Improving a minibinder against a single-strand DNA-binding protein

The target, a single-strand DNA-binding protein from Pseudonocardiaceae: MIGNLKIDQRATFAGLVFLSCEAKREMGSDRQATTKDGQLKWEVQVLGAVRNQFGQLSNEVIKVGIVARQNPAEGIAPFTPCELGDFEVGVMEKTKKNPDGTERIVGVTVWFRATEIVLAAGAAGKAA

The starting binder, a helical protein of 76 residues: SEYEREFLEILEELRGTGDEEAVRLAKRALRARGDYGKQIELMRRIMRSGNEEAKALAMKAASILIIMAAEELRRQ

Co-folded model of the target and the binder:
Amino acid sequence: MIGNLKIDQRATFAGLVFLSCEAKREMGSDRQATTKDGQLKWEVQVLGAVRNQFGQLSNEVIKVGIVARQNPAEGIAPFTPCELGDFEVGVMEKTKKNPDGTERIVGVTVWFRATEIVLAAGAAGKAA
Amino acid sequence: SEYEREFLEILEELRGTGDEEAVRLAKRALRARGDYGKQIELMRRIMRSGNEEAKALAMKAASILIIMAAEELRRQ
Repeated sequence: MIGNLKIDQRATFAGLVFLSCEAKREMGSDRQATTKDGQLKWEVQVLGAVRNQFGQLSNEVIKVGIVARQNPAEGIAPFTPCELGDFEVGVMEKTKKNPDGTERIVGVTVWFRATEIVLAAGAAGKAA
Repeated sequence: SEYEREFLEILEELRGTGDEEAVRLAKRALRARGDYGKQIELMRRIMRSGNEEAKALAMKAASILIIMAAEELRRQ
């Protein structure tokens, strides 16, 4: 299986702004999820402007996983313009079992990852 | 810029939607010029609560604001 794919974020999105960041919780728990080597997982939301194939503009909230020792969004106000470090996408097939034990593809799961949130110098601290 | 002109045109179109709250929020967005985050927040409030015409206009306006903010970021 191909690993995560690198996103050309400037080709994919006409722009991004930060919305929020929260600790990613383990299922059914108040504990923050970690990697196998003990790093903390964060769930970041950004708002991305996109063009469809007809040039029409819209925007989407995108959930992005970041692994970091500390909150990667510390001090960042909502709607601050940003980019994402090492922005990538993972894709995995969703499957269901048939009555005969074989599997069928019923969809795909897509997840986004990045290593950091990148801001302009002096952009921090503005409230949305 | 052409994006700024487009944004202002959309705010004017919002006045014709008959949605008084959307018009009020659009006026606040005009007063918040220079603060893309505040303007985007206001447009998203219209996207959540406006009539169908106002929602579509606000979606486009918010998208334009995001683009302008990103262009400013890239110049630094």

The site is a largely nonpolar surface formed by target strands (A14 to V17, L47, A49, L57 to N59) and loops (F79, P81, L119, A120), with charged R10, R51 and E83 alongside. The binder meets it mainly through helices 3 and 4. Every structure and outcome here is computed, not measured. Each round mutates the working design, the best binder so far, and is compared with it.

1. A62→E + R74→K. In helix 4, binder A62 grazes target N59, while R74 lies against target R10 and forms a salt bridge with E83. The pair is predicted to reduce affinity sharply. E62 gains a hydrogen bond to target N59, but the salt bridge goes, as does binder S63's bond to the target S58 backbone. Either mutation could be responsible.

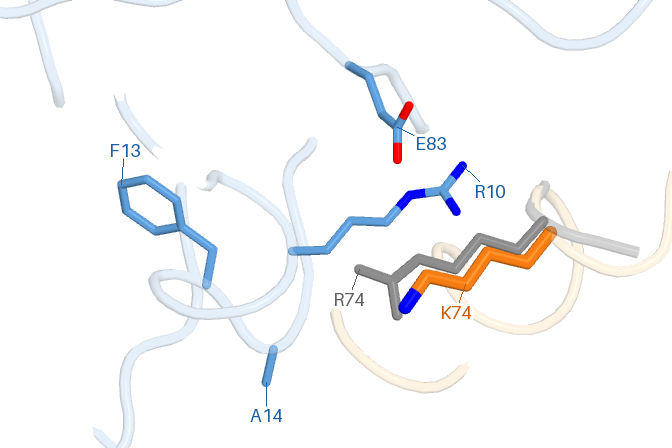
R74→K near target R10, F13, A14 and E83, with the old side chain gray, the new one orange and target residues blue. Throughout, dashed lines are the polar contacts of just the one model drawn; a bond that most other predictions lack is treated as absent in the text.

2. Consider E41→K + I67→Q. Binder E41, in helix 3, rests on target F79, and I67, in helix 4, on A14 and L57. Predicted affinity is essentially unmoved, so neither is kept. K41 still meets F79, while Q67 trades L57 for a hydrogen bond to target R51, perhaps an even exchange.

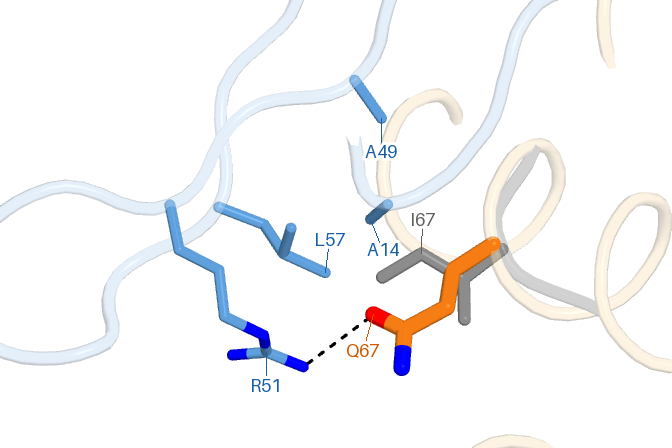
I67→Q with target A14, A49, R51 and L57.

3. E41→I + I66→V. Binder E41 touches target F79, and I66, in helix 4, nestles among G15, L16, V17, L47 and A49. The modelled influence on binding is neutral, and the working design stands. I41 keeps F79, and the shorter V66 gives up L16 and V17. Position 41 seems indifferent to charge.

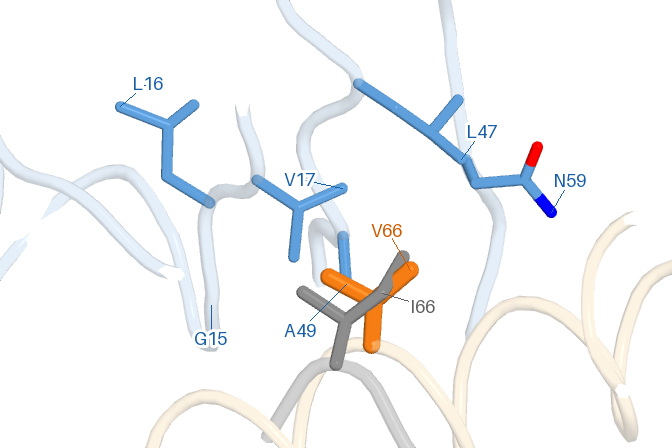
I66→V with target G15, L16, V17, L47, A49 and N59.

4. I40→M + L73→F. Binder I40, in helix 3, contacts target F79, and L73, in helix 4, covers P81, C82, L119 and A120. The variant shows better predicted binding, and both mutations enter the working design. M40 stays on F79, F73 extends to target E83, and binder Y36 engages F79, although R74 loses its salt bridge. Fuller packing may explain the gain, but neither mutation can be credited alone.

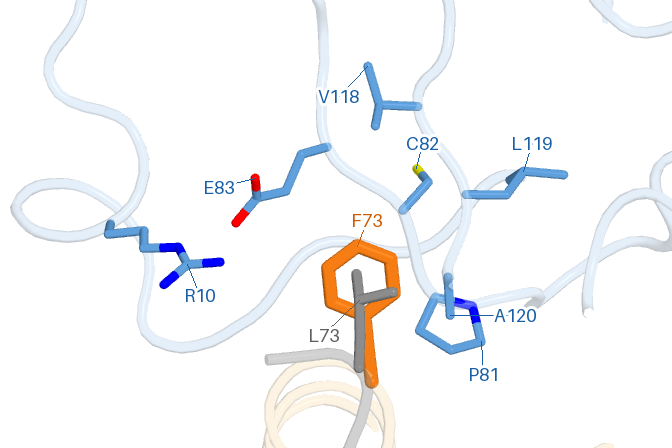
L73→F with target R10, P81, C82, E83, V118, L119 and A120.

5. M59→H + I66→H. Binder M59, in helix 4, lies along target S58 and N59, and I66 fills the patch around V17 and L47. The complex is predicted to be far looser, with no reliable placement of the binder. A polar ring plausibly suits the nonpolar surroundings of position 66 poorly.

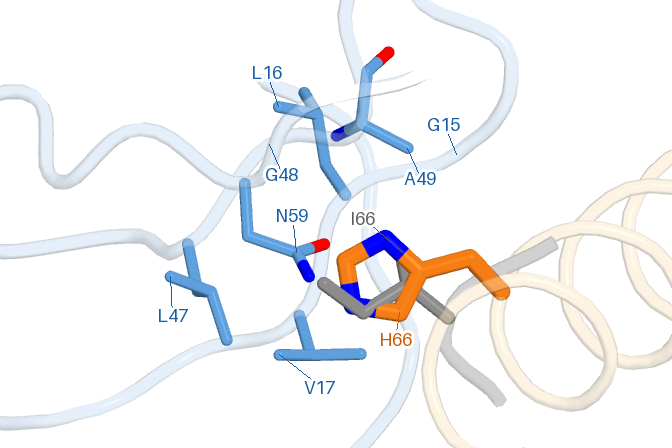
I66→H with target G15, L16, V17, L47, G48, A49 and N59.

6. I66→H + I67→W. These binder isoleucines cover the target strands, I66 around V17 and L47, and I67 at A14 and L57. The change is computed to be strongly affinity-reducing. The binder docks differently, with H66 at target P81, L119 and A120, and W67 at R10. The rings probably cannot fit where the isoleucines sat.

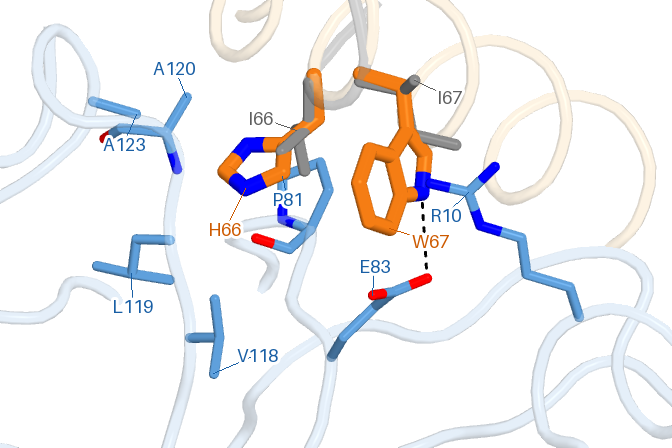
I66→H + I67→W, with the old binder overlaid on the new pose, near target R10, P81, E83, V118, L119 and A120.

7. Consider A56→S + F73→M. Binder A56, in helix 4, has no lasting target contact, while F73 spans target P81 to E83, L119 and A120. Predicted affinity neither rises nor falls appreciably, and neither mutation is kept. S56 stays out of contact and M73 reaches the same residues as F73, so an aromatic ring appears optional.

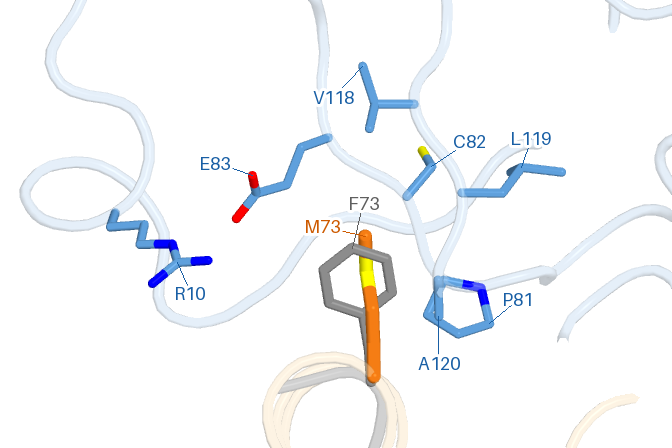
F73→M with target R10, P81, C82, E83, V118, L119 and A120.

8. S63→Y + R74→Q. Binder S63, in helix 4, sits against target L57 and hydrogen-bonds to S58 and N59, while R74 touches R10. The pair strongly disfavors binding in the model, and no dependable pose emerges. Tyrosine may be too large for the serine's close fit, though Q74 could also contribute.

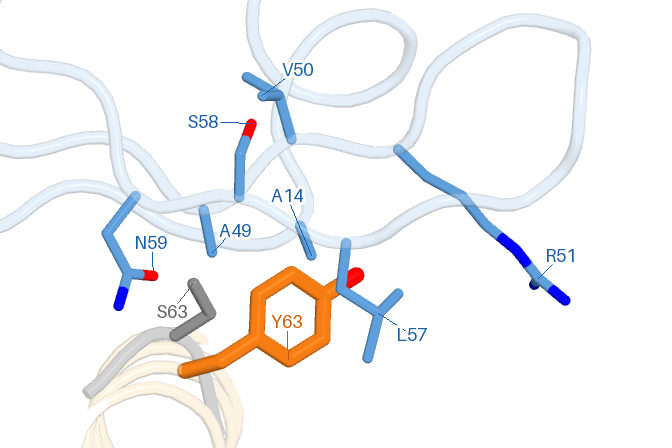
S63→Y with target A14, A49, V50, R51, L57, S58 and N59.

9. S63→H + F73→Y. Binder S63 bonds to the target strand at S58 and N59, and F73 covers the patch around P81 and L119. The variant shows much poorer predicted binding and no trustworthy pose. Crowding at 63 is again a suspect, but the added hydroxyl at 73 cannot be cleared.

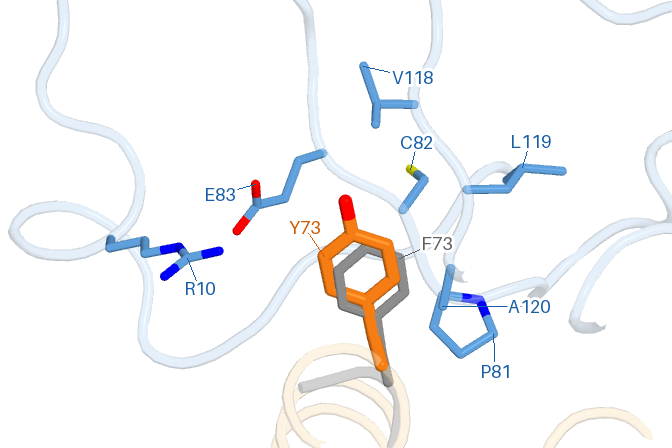
F73→Y with target R10, P81, C82, E83, V118, L119 and A120.

10. M40→H + F73→L. Binder M40 leans on target F79, and F73 on the patch around P81 and L119. The predicted complex is much looser. H40 meets target L47 and F79, L73 retains only P81, and binder R44 leaves L19 and L47. Leucine covered more in the starting design, which suggests that H40 shifts the binder.

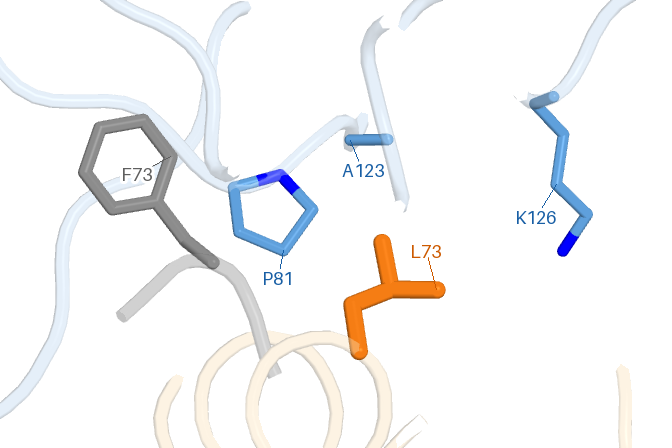
F73→L, with the old binder overlaid on the new pose, near target P81, A123 and K126.

11. R44→W + M59→N. Binder R44, in helix 3, lies across target L19, L47 and F79, and M59 runs beside S58 and N59. The change is predicted to enhance affinity, and both mutations join the working design. W44 keeps the arginine's partners and adds target V61, binder N59 adds a hydrogen bond to the backbone of target N59, and M40 reaches V17. Tryptophan probably suits this greasy patch better than a charged residue, although either mutation may drive the gain.

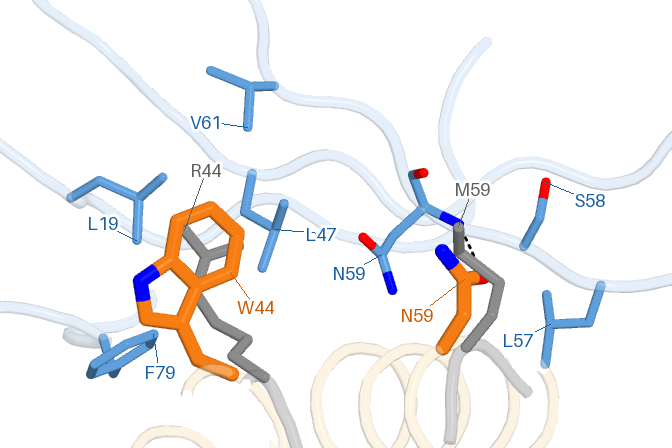
R44→W + M59→N with target L19, L47, L57, S58, N59, V61 and F79.

12. Consider S63→L + I66→W. Binder S63 bonds to target S58 and N59, and I66 sits among G15 to V17, L47 and A49. Predicted affinity falls steeply, and the binder finds no convincing pose. Both replacements add bulk where the helix lies close to the target, probably prying the surfaces apart.

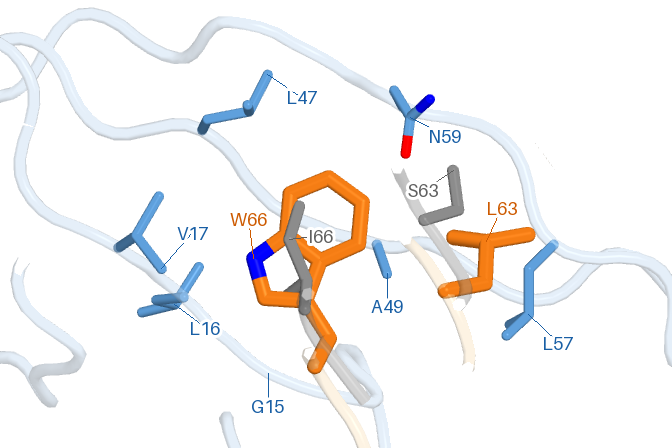
S63→L + I66→W with target G15, L16, V17, L47, A49, L57 and N59.

13. M40→W + S63→T. Binder M40 touches target V17 and F79, and S63 bonds to the backbone of target S58 and N59. Together the mutations heavily disfavor predicted binding. T63 keeps a hydrogen bond to target N59 but loses those backbone bonds. W40 moves onto target L47 while binder W44 leaves L19 and L47, suggesting that the tryptophans compete for space.

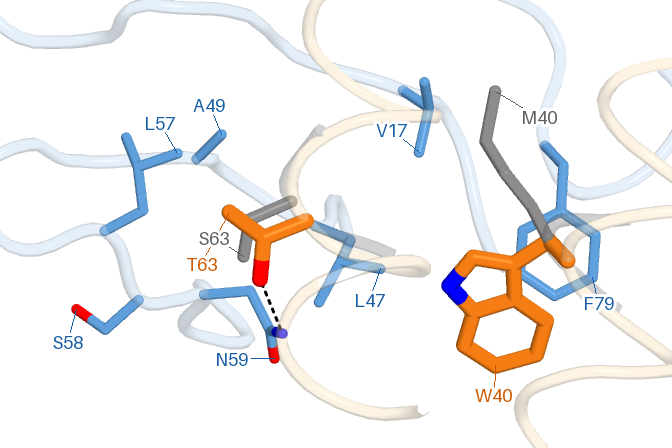
M40→W + S63→T with target V17, L47, A49, L57, S58, N59 and F79.

14. M40→Y + K60→A. Binder M40 contacts target V17 and F79, while K60, in helix 4, has no stable partner on the target. The variant shows far poorer computed binding. A60 also stays clear, but Y40 takes up target L47, and binder W44 loses L19 and L47. As with histidine and tryptophan, a ring at 40 seems to displace residue 44.

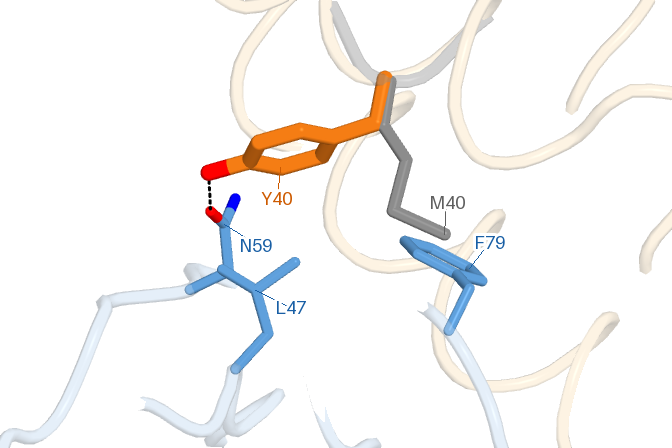
M40→Y, with the old binder overlaid on the new pose, near target L47, N59 and F79.

15. A69→L + A70→E. In helix 4, binder A69 rests on target P81, and A70 skims A14 and G15. The complex is predicted to be looser, though less drastically than in the previous round. Neither new side chain makes more than glancing contact, and binder M40, I66 and F73 lose target V17, L16 and C82, respectively. The alanines may allow a closer approach.

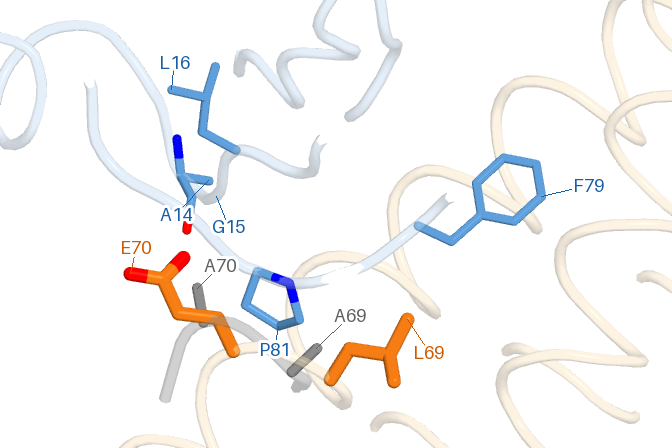
A69→L + A70→E with target A14, G15, L16, F79 and P81.

16. N59→Y + R74→E. Binder N59 bonds to the backbone of target N59, while R74 lies against target R10 and bonds to the A14 backbone. The model rates this change as strongly affinity-reducing. Y59 keeps the backbone bonds, but E74 loses the A14 bond and scarcely reaches R10, despite its opposite charge. Binder S63 also loses target S58. Arginine's reach and hydrogen bonding may matter more than charge pairing.

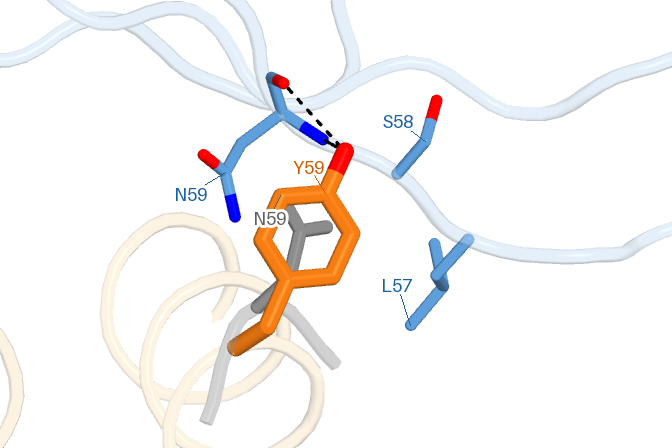
N59→Y with target L57, S58 and N59.

17. Consider I64→L + F73→W. Binder I64, in helix 4, brushes target L57, and F73 covers P81 to E83 and V118 to A120. Predicted affinity is about level, so neither is adopted. L64 settles on L57, while W73 gives up C82 and V118. The larger ring seems to be accommodated without improving coverage.

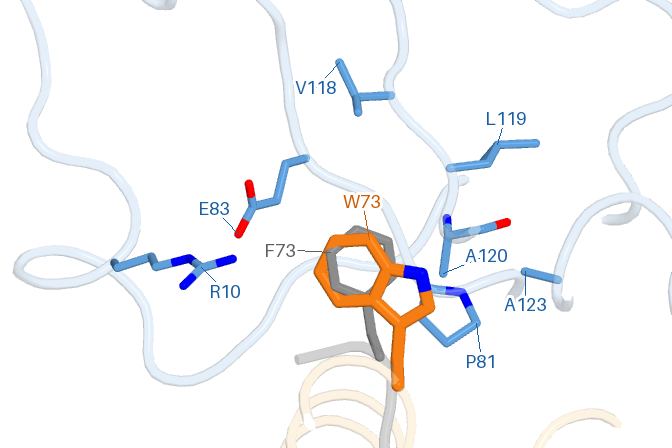
F73→W with target R10, P81, E83, V118, L119, A120 and A123.

The best design comes from round 11 and carries I40→M + R44→W + M59→N + L73→F. It is predicted to bind far better than the start, through a confidently modelled interface.

Its sequence: SEYEREFLEILEELRGTGDEEAVRLAKRALRARGDYGKQMELMWRIMRSGNEEAKALANKAASILIIMAAEEFRRQ

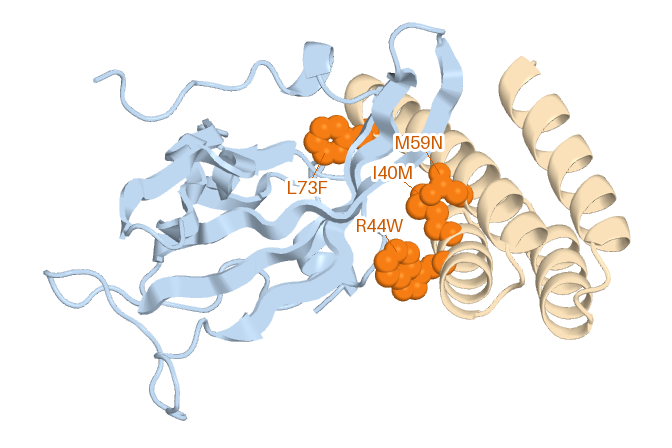
The final complex, with the target pale blue, the binder pale orange and side chains that differ from the start as orange spheres.

The predictions favor nonpolar coverage in three places. On helix 3, they favor flexible methionine at binder position 40, against target V17 and F79, beside tryptophan at 44, over L19, L47 and V61. At 66 they favor compact isoleucine or valine on the target strands. At 73 they favor phenylalanine, methionine or tryptophan over target P81, L119 and A120.

For polar contacts, they favor binder N59 and S63 bonding to the backbone at target S58 and N59, and R74 reaching the target A14 backbone. Binder positions 41, 56 and 64 appear more forgiving, as does glutamine at 67.

They disfavor rings at 40 or 66, anything larger than serine at 63, enlarging 69 and 70 together, and replacing R74. Because mutations always came in pairs, each preference for a single position remains an inference.